The target is the DUF91 domain-containing protein from Candidatus Woesearchaeota archaeon, and the sequence shown may be only one domain of it. The binder, a nanobody, covers a surface built mainly from β-strands. Its middle is greasy, with exposed strand backbone along one side. At another edge, a pair of tyrosines on a helix sits near loop residues of both charges. A binder therefore has to cover an oily centre and still satisfy a polar rim.

All structures here are models, and whether each change helped or hurt binding was likewise computed, never tested by experiment.

Target sequence: MYVEELSSIIEDEYDFVLRNIPIYSKRNRLVGEIDLMGIKDDKIDVYEVKCSHRIVKAQKQLKKIKKYYKDKVRNTFFFCGESGALLSV

Starting nanobody: QVQLVESGGALVQPGGSLRLSCAASGFTIEHEILRWYRQAPGKEREWVAGMILDDSNISYEDSVKGRFTISRDDARNTVYLQMNSLKPEDTAVYYCNVLGPDSYWGQGTQVTVSS

Co-folded model of the target and the binder:
């Protein structure tokens, strides 16, 4: 629900937007999941959708994504569906 | 050695169909972001279609929606672009791209739509 709402708001800024993206290690193990990813050219903006709670958990997931995509990750955001707040992290 | 090789480009009449293939070697495409781009003479390369994993994460540029279909065969490590109802404006060199830790490009395959 909140992921779909966010996707419709941001999609015009990107070539395309992807949802619920599993992240695998080079050994093909699931190591994380992205709620929403906007892609334009080779740049990636990552959005985690959480209603509250620990930024620490969200930052751990973002660290895994940055490790995989490296300098292709441009912005990382935390979106609270209840308040509609978008926080750069 | 990492390599992407496109094939299937041809001369075809308007209204015709083609299927492009992009065979990957030196890495697996299974979990990567898979994309098709095209570049017409004198124009900038433009995004056409993209996917990751399965059907729930597929997107198309507006001008090709309903006519083009991106797909994959993980067993063959290959990405496809099915192009139907082709128009002269679809004439371009088509490039396969895989976006992962690095961005990999093929050499391109020429599609020409002409009567």
């Amino acid at each position: 629900m909140y992921v779909e709402e966010l996707s419709s708001i941001i999609e015009d800024e990107y070539d395309f937007v992807l949802r619920n993206i599993p992240i695998y290690s080079k050994r093909n193990r699931l190591v994380g999941e992205i709620d929403l990813m906007g892609i334009k050219d080779d740049k990636i903006d990552v959005y985690e959708v959480k209603c509250s709670h620990r930024i620490v958990k969200a930052q751990k997931q973002l660290k895994k994504i940055k490790k995989y995509y490296k300098d292709k990750v441009r912005n990382t955001f935390f979106f609270c569906g209840e308040s509609g707040a978008l926080l750069s992290v | 050695q990492v390599q992407l090789v496109e094939s299937g480009g041809a001369l075809v009449q308007p209204g015709g169909s083609l299927r492009l293939s992009c065979a990957a070697s030196g890495f697996t495409i299974e979990h990567e972001i898979l994309r098709w781009y095209r570049q017409a003479p004198g124009k900038e390369r433009e995004w056409v279609a993209g996917m990751i994993l399965d059907d729930s994460n597929i997107s198309y540029e507006d001008s090709v929606k309903g006519r083009f279909t991106i797909s994959r065969d993980d067993a063959r490590n290959t990405v496809y672009l099915q192009m139907n109802s082709l128009k002269p404006e679809d004439t371009a060199v088509y490039y396969c791209n895989v976006l992962g830790p690095d961005s990999y490009w093929g050499q391109g395959t020429q599609v020409t739509v002409s009567s």

Numbering runs sequentially along each chain and does not follow an antibody scheme.

In the starting model, the binder's Ile33, Arg35, Trp47 and Ser59 lay against the target's Phe16. Asn57 reached the strand at Leu18 and Arg19, while Leu99, Pro101 and Ser103 in CDR3 covered Asp42, Ile44, Tyr68 and Lys72. Each variant below was built on the parent, meaning the best design up to that point.

## S103T

This variant replaced Ser103, in CDR3, with threonine. It was predicted to be neutral, and the parent stayed as it was. Ser103 had hydrogen-bonded to the target's Asp42. Thr103 still lay against Asp42, but the modelled hydrogen bond was gone. Threonine keeps the hydroxyl and adds only a methyl group, which may be why so little changed.

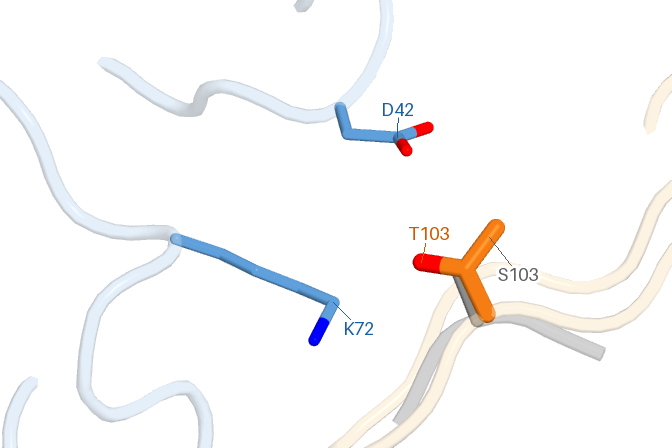
Close-up of S103T, with the old side chain in gray, the new one in orange and the target's Asp42 and Lys72 in blue. Dashes in these pictures mark polar contacts in a single prediction; the text follows the consensus of the predictions, so the two can differ.

## G50K

Here Gly50, at the start of CDR2, became lysine. The replacement was predicted to be severely damaging, and the parent was kept. Gly50 has no side chain and only grazed the target's Phe16. With lysine there, the model gave no placement reliable enough to read contacts from. A likely reason is size: a long side chain was added where the parent had none, close to the binder's own contacts with Phe16.

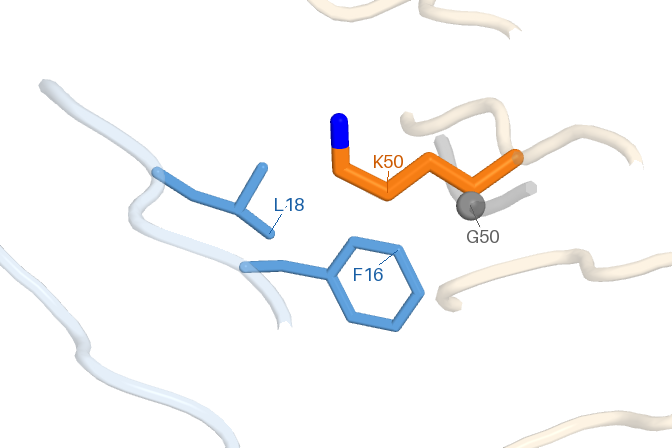
Close-up of G50K beside the target's Phe16 and Leu18.

## H31V + N57E

Two replacements were made together: His31 in CDR1 to valine, and Asn57 in CDR2 to glutamate. The variant ranked far lower, so the parent was unchanged. His31 had lain against the target's Tyr24 and hydrogen-bonded to its Asn28. Asn57 had touched Leu18, and its side chain had hydrogen-bonded to the backbone of Arg19. No trustworthy pose emerged for the variant, so the contacts cannot explain the result. Both replacements gave up a polar group that had been in use, and either could be to blame.

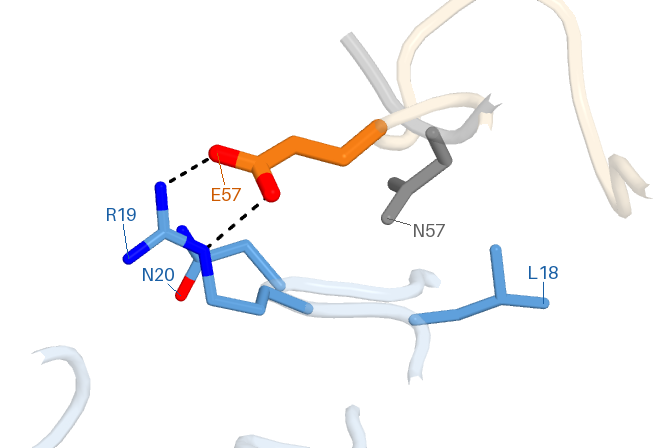
Close-up of N57E near the target's Leu18, Arg19 and Asn20.

## R35M

This variant exchanged Arg35, in CDR1, for methionine. It was predicted to improve binding and became the new parent. Arg35 had lain on the target's Phe16, hydrogen-bonded to the backbone of Asp41 and formed a salt bridge with Asp42. Met35 gave up those polar links and covered both Phe16 and Ile39. Elsewhere, the binder's Arg45 formed a salt bridge with Asp42, while Glu32 lost its hydrogen bond to Tyr68. The likely gain is that an uncharged, greasy side chain suits Phe16 and Ile39 better than a charged one.

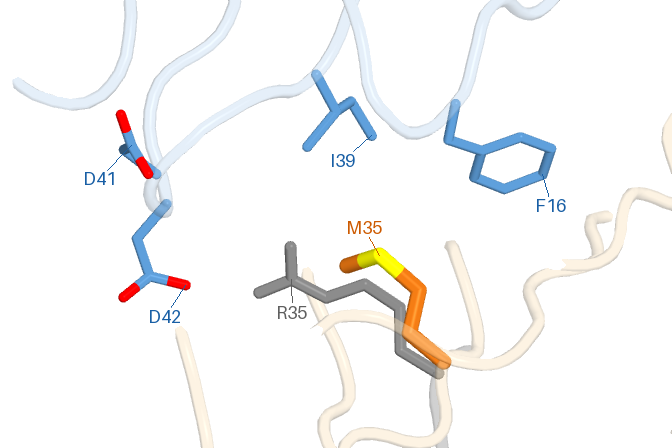
Close-up of R35M with the target's Phe16, Ile39, Asp41 and Asp42.

## N57Q + L99F

Asn57 in CDR2 became glutamine, and Leu99 in CDR3 became phenylalanine. Together they were predicted to be beneficial, and the variant became the parent. Gln57 kept the contact with the target's Leu18 and the hydrogen bond to the backbone of Arg19, and also lay against Arg19 itself. Leu99 had been touching only Lys72, whereas Phe99 covered Ile39, Asp42, Ile44 and Lys72. The backbone of the binder's Gly100 also gained a hydrogen bond to Lys72. The larger side chains probably helped by covering more surface, but the pair was tested together, so the gain cannot be divided between them.

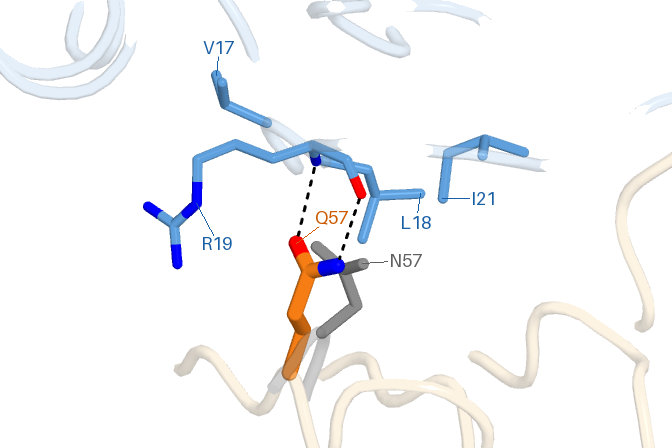
Close-up of N57Q with the target's Val17, Leu18, Arg19 and Ile21.

## M35Y + P101D

This variant replaced Met35 in CDR1 with tyrosine and Pro101 in CDR3 with aspartate. It was predicted to be strongly deleterious, leaving the parent in place. Met35 had covered the target's Phe16 and Ile39, and Pro101 had rested on Tyr68 and Tyr69. The variant's pose was too uncertain to show what replaced those contacts. One possible factor is the charge that aspartate brought to a spot where proline had met two aromatic rings, though tyrosine at 35 may have done as much harm.

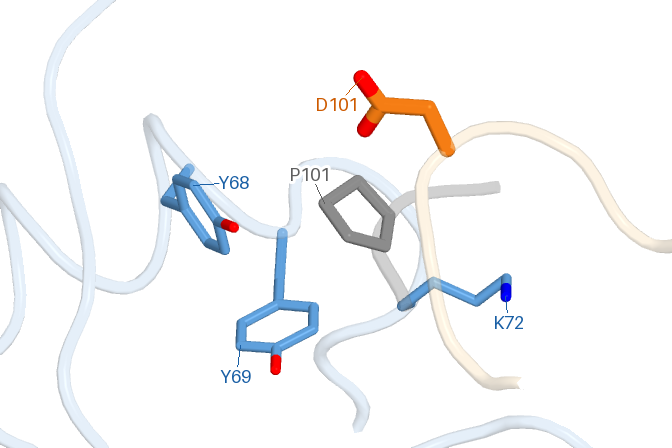
Close-up of P101D, with the variant laid onto the earlier design's pose, near the target's Tyr68, Tyr69 and Lys72.

## G50D + G100A

Both replacements filled a glycine: Gly50 in CDR2 became aspartate, and Gly100 in CDR3 became alanine. The variant was predicted to impair binding severely, and the parent remained. Asp50 lay against the target's Phe16, but the binder's Ile33 and Ser59 lost their own contacts with that residue. Ala100 no longer made the backbone hydrogen bond to Lys72. His31 regained its contacts with Tyr24 and Asn28, which did not rescue the design. Added bulk at 50 may have displaced better contacts, although the share owed to G100A is unknown.

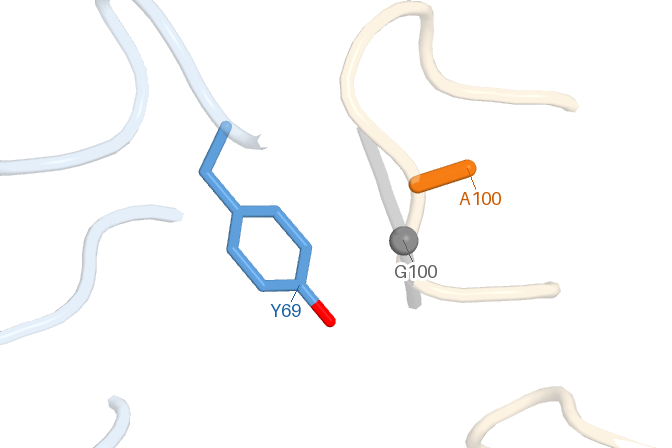
Close-up of G100A with the target's Tyr69.

## G50Y + Q57T

Two CDR2 positions changed: Gly50 to tyrosine and Gln57 to threonine. The pair was predicted to be very harmful, and the parent was retained. Tyr50 covered the target's Phe16 and Leu18, yet Ile33 and Ser59 again let go of Phe16, and Trp47 lost Asp15. Thr57 made no steady contact, where Gln57 had held Leu18, Arg19 and the Arg19 backbone. Threonine is probably too short to replace glutamine's reach, but the tyrosine may have contributed just as much.

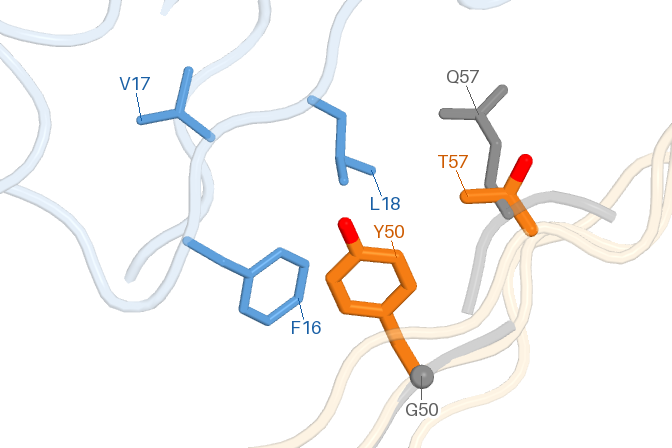
Close-up of G50Y and Q57T, with the old binder laid onto the new pose, near the target's Phe16, Val17 and Leu18.

## P101Y + S103N

In CDR3, Pro101 became tyrosine and Ser103 became asparagine. This variant ranked lower, so the parent did not change. Tyr101 reached the target's Lys26, Tyr68 and Lys70, and its backbone hydrogen-bonded to Tyr68, but the contact with Tyr69 was lost. Asn103 kept the hydrogen bond to Asp42 and merely touched Lys72, to which Ser103 had hydrogen-bonded. Meanwhile Phe99 slipped off Ile39 and Asp42. The bulkier pair may have disturbed the rest of the loop, and which member mattered more is unresolved.

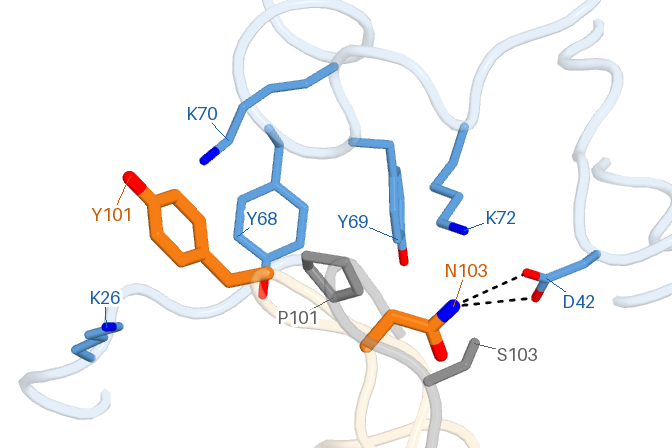
Close-up of P101Y and S103N with the target's Lys26, Asp42, Tyr68, Tyr69, Lys70 and Lys72.

## F99I

A single replacement turned Phe99, in CDR3, into isoleucine. It was predicted to be deleterious, and the parent was kept. Phe99 had covered the target's Ile39, Asp42, Ile44 and Lys72, while Ile99 touched only Tyr69 and Lys72. The neighbouring Gly100 lost its backbone hydrogen bond to Lys72, and Ser103 lost the one to Asp42. Isoleucine is greasy but smaller and not aromatic, so it probably could not span the same patch.

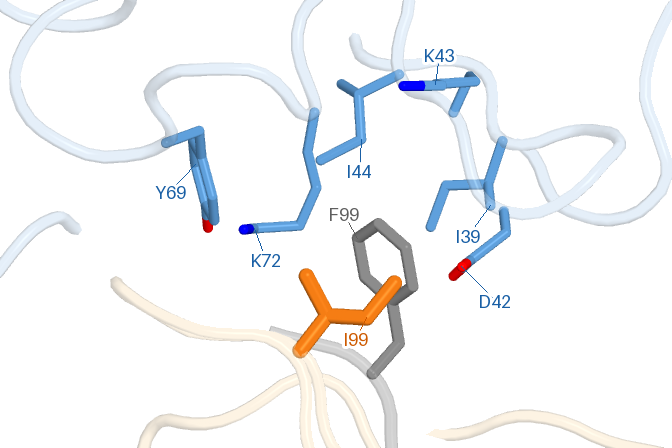
Close-up of F99I with the target's Ile39, Asp42, Lys43, Ile44, Tyr69 and Lys72.

## P101D

This variant changed only Pro101, in CDR3, to aspartate. It was predicted to be damaging, and the parent stood. Pro101 had rested on the target's Tyr68 and Tyr69, whereas Asp101 held no lasting contact. Hydrogen bonds from Gly100 and Ser103 to Lys72 disappeared as well. A small charged group is a poor substitute for proline against two aromatic rings, which probably accounts for part of the loss.

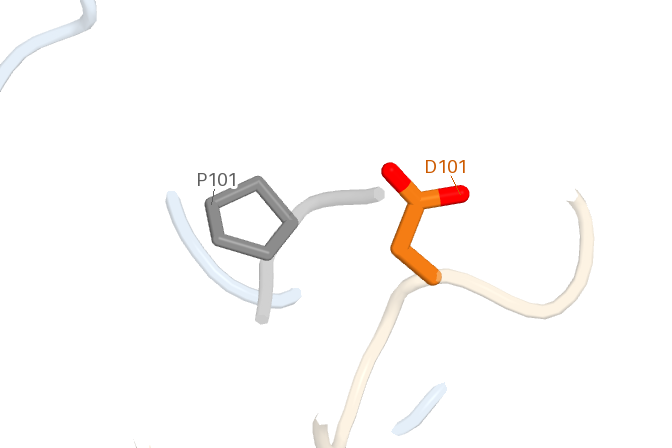
Close-up of P101D, with the old binder laid onto the new pose.

## Q57E + S103H

Gln57 in CDR2 became glutamate, and Ser103 in CDR3 became histidine. The variant was predicted to impair binding, so the parent carried on. Glu57 formed a salt bridge with the target's Arg19 but lost the contact with Leu18 and the hydrogen bond to the Arg19 backbone. His103 kept its hydrogen bond to Asp42 and lost the one to Lys72. The new salt bridge evidently did not make up for the rest, perhaps because a charged group replaced a neutral amide that had suited the strand. The effect of histidine cannot be separated out.

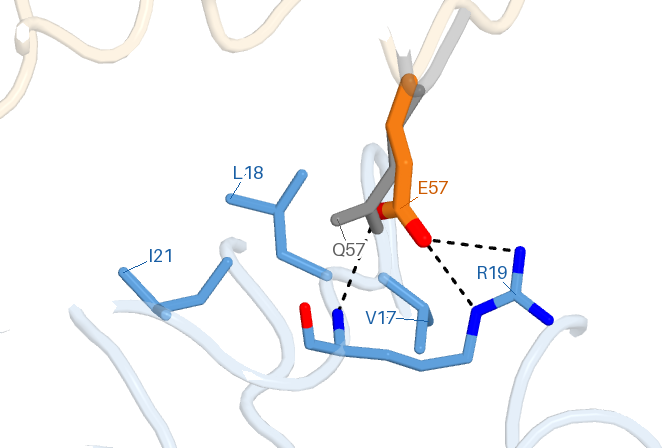
Close-up of Q57E with the target's Val17, Leu18, Arg19 and Ile21.

## S59A + D102Y

Ser59, beside CDR2's contact surface, became alanine, and Asp102 in CDR3 became tyrosine. Together they were predicted to be tolerated, with no real change in rank, and the parent stayed. Ala59 still lay against the target's Phe16, as Ser59 had. Asp102 had only brushed Lys72, and Tyr102 did little more against Lys70 and Lys72. The small side chain at 59 probably matters more for its size than for its hydroxyl, though opposing small effects could also cancel.

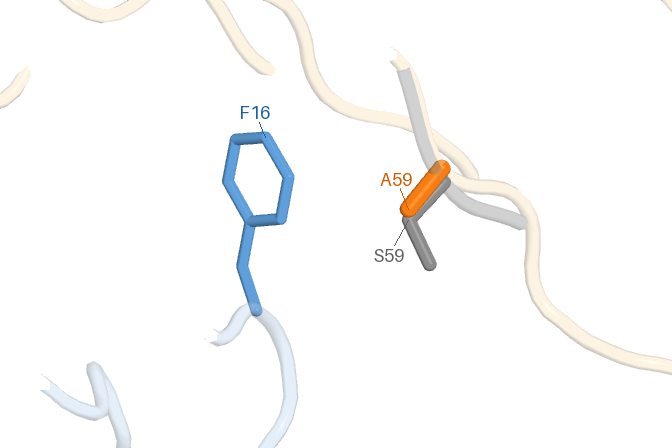
Close-up of S59A with the target's Phe16.

## F99E + P101D

Two CDR3 side chains became acidic: Phe99 to glutamate and Pro101 to aspartate. The result was predicted to be highly damaging, and the parent held. Phe99 had covered the target's Ile39, Asp42, Ile44 and Lys72, and Pro101 had covered Tyr68 and Tyr69. The modelled pose was too unsure to trace any new contacts. P101D alone had ranked lower by a smaller margin, so F99E probably added harm, plausibly by placing a negative charge near Asp42 and the greasy strand.

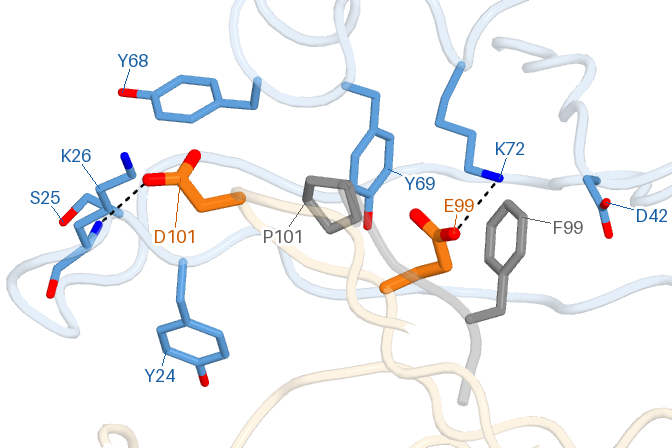
Close-up of F99E and P101D with the target's Tyr24, Ser25, Lys26, Asp42, Tyr68, Tyr69 and Lys72.

## I52Y + D55G

In CDR2, Ile52 became tyrosine and Asp55 became glycine. This variant ranked higher and became the parent. Ile52 had only skimmed the target's Leu18 and Ile21, while Tyr52 settled firmly against Ile21. Asp55 had grazed Arg19 and Asn20, and Gly55 made no steady contact. Tyrosine's larger aromatic surface is the likelier source of the gain, but the two replacements were never tested apart.

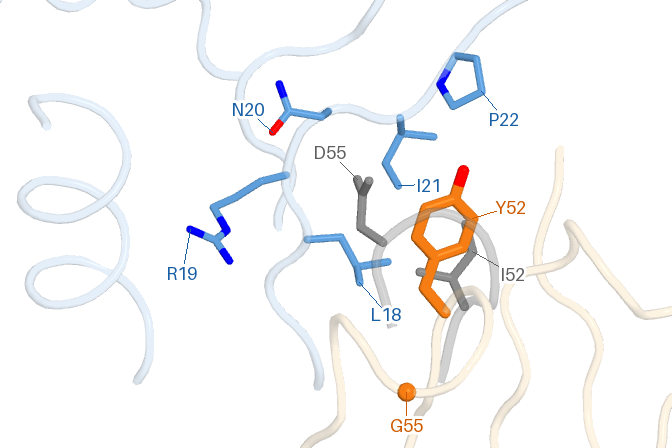
Close-up of I52Y and D55G with the target's Leu18, Arg19, Asn20, Ile21 and Pro22.

## F99I + D102S

Phe99 again became isoleucine, this time with Asp102 changed to serine, both in CDR3. The variant was predicted to be severely harmful, and the parent was unchanged. Ile99 merely grazed the target's Ile39, Asp42, Ile44 and Tyr69, where Phe99 had made firm contact. Ser102 lost even the slight touch on Lys72. Gly100's backbone hydrogen bond to Lys72 vanished too, as did Pro101's contact with Tyr69. The smaller side chain at 99 is a likely contributor, since F99I had also ranked lower alone; the part played by D102S is unclear.

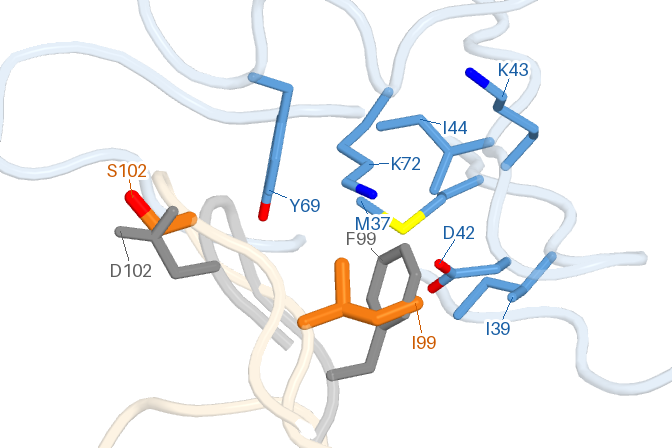
Close-up of F99I and D102S with the target's Met37, Ile39, Asp42, Lys43, Ile44, Tyr69 and Lys72.

## G50D + F99L

Gly50 in CDR2 became aspartate, and Phe99 in CDR3 went back to the leucine of the starting design. The pair was predicted to be strongly detrimental, and the parent was kept. Asp50 lay on the target's Phe16, while Ser59 lost that residue and Met35 lost Ile39. Leu99 touched only Lys72. Gly100's backbone hydrogen bond to Lys72 was lost as well. Leucine covers less than phenylalanine, which may explain part of the drop, with the filled glycine a probable second cause.

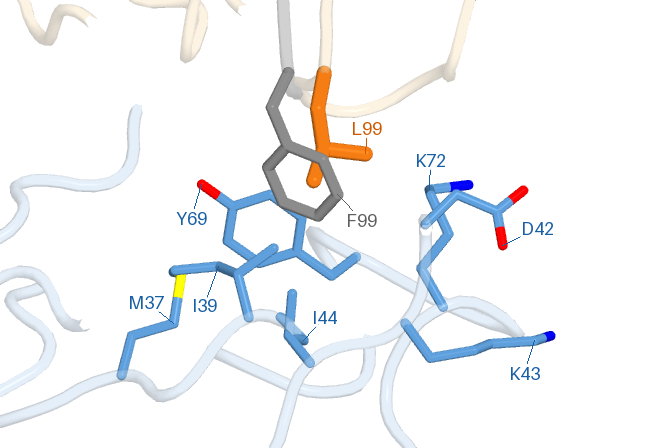
Close-up of F99L with the target's Met37, Ile39, Asp42, Lys43, Ile44, Tyr69 and Lys72.

## The final design

The best design was the variant carrying I52Y + D55G on top of R35M and N57Q + L99F. It was predicted to bind far better than the starting nanobody, and its modelled interface was confident.

Final nanobody: QVQLVESGGALVQPGGSLRLSCAASGFTIEHEILMWYRQAPGKEREWVAGMYLDGSQISYEDSVKGRFTISRDDARNTVYLQMNSLKPEDTAVYYCNVFGPDSYWGQGTQVTVSS

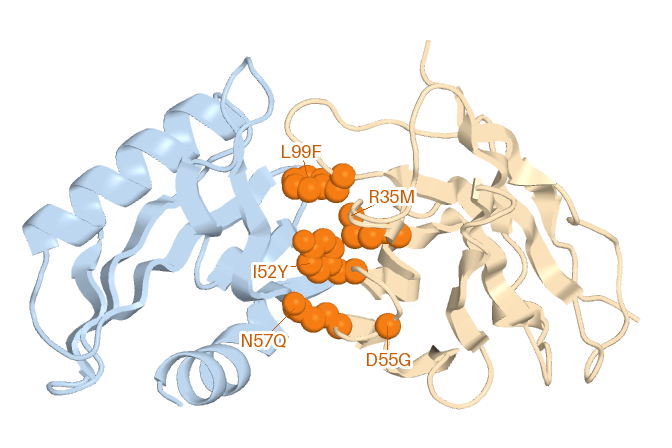
The whole final complex, with the target in pale blue, the binder in pale orange and the side chains that differ from the start as orange spheres.

## What this target wants from a binder

The predictions favored a greasy centre. Around the target's Phe16 and Ile39, they preferred methionine to arginine at binder position 35, next to Ile33 and Trp47. Tyrosine at 35 was tried only alongside P101D, so its own effect remains open. Position 99 appeared to want a broad aromatic side chain: isoleucine alone ranked lower, and leucine and glutamate appeared only in poor pairs. Tyrosine at 52, against Ile21, was also favored, though it arrived together with D55G.

Polar groups seemed to pay where they met the rim or the strand backbone. Glutamine at 57 combined contact with Leu18 and a hydrogen bond to the backbone of Arg19. Glutamate and threonine there occurred only in losing pairs, so the case against them is suggestive. Ser103 served Asp42 and Lys72, and threonine was an acceptable stand-in in the starting design.

Gly50 is best left alone: lysine was strongly disfavored by itself, and aspartate and tyrosine appeared only in variants that ranked far lower. Pro101 should stay against Tyr68 and Tyr69, since aspartate hurt on its own and tyrosine did not help in its pair. Gly100 also looks worth keeping for its backbone hydrogen bond to Lys72, although alanine was tested only beside G50D.

Finally, a new contact is not a gain in itself. His31 regained its touch on Tyr24 in several variants that ranked lower, and the salt bridge from Glu57 to Arg19 came with a predicted loss. What the predictions rewarded was broad, greasy coverage of the centre that left the neighbouring contacts in place.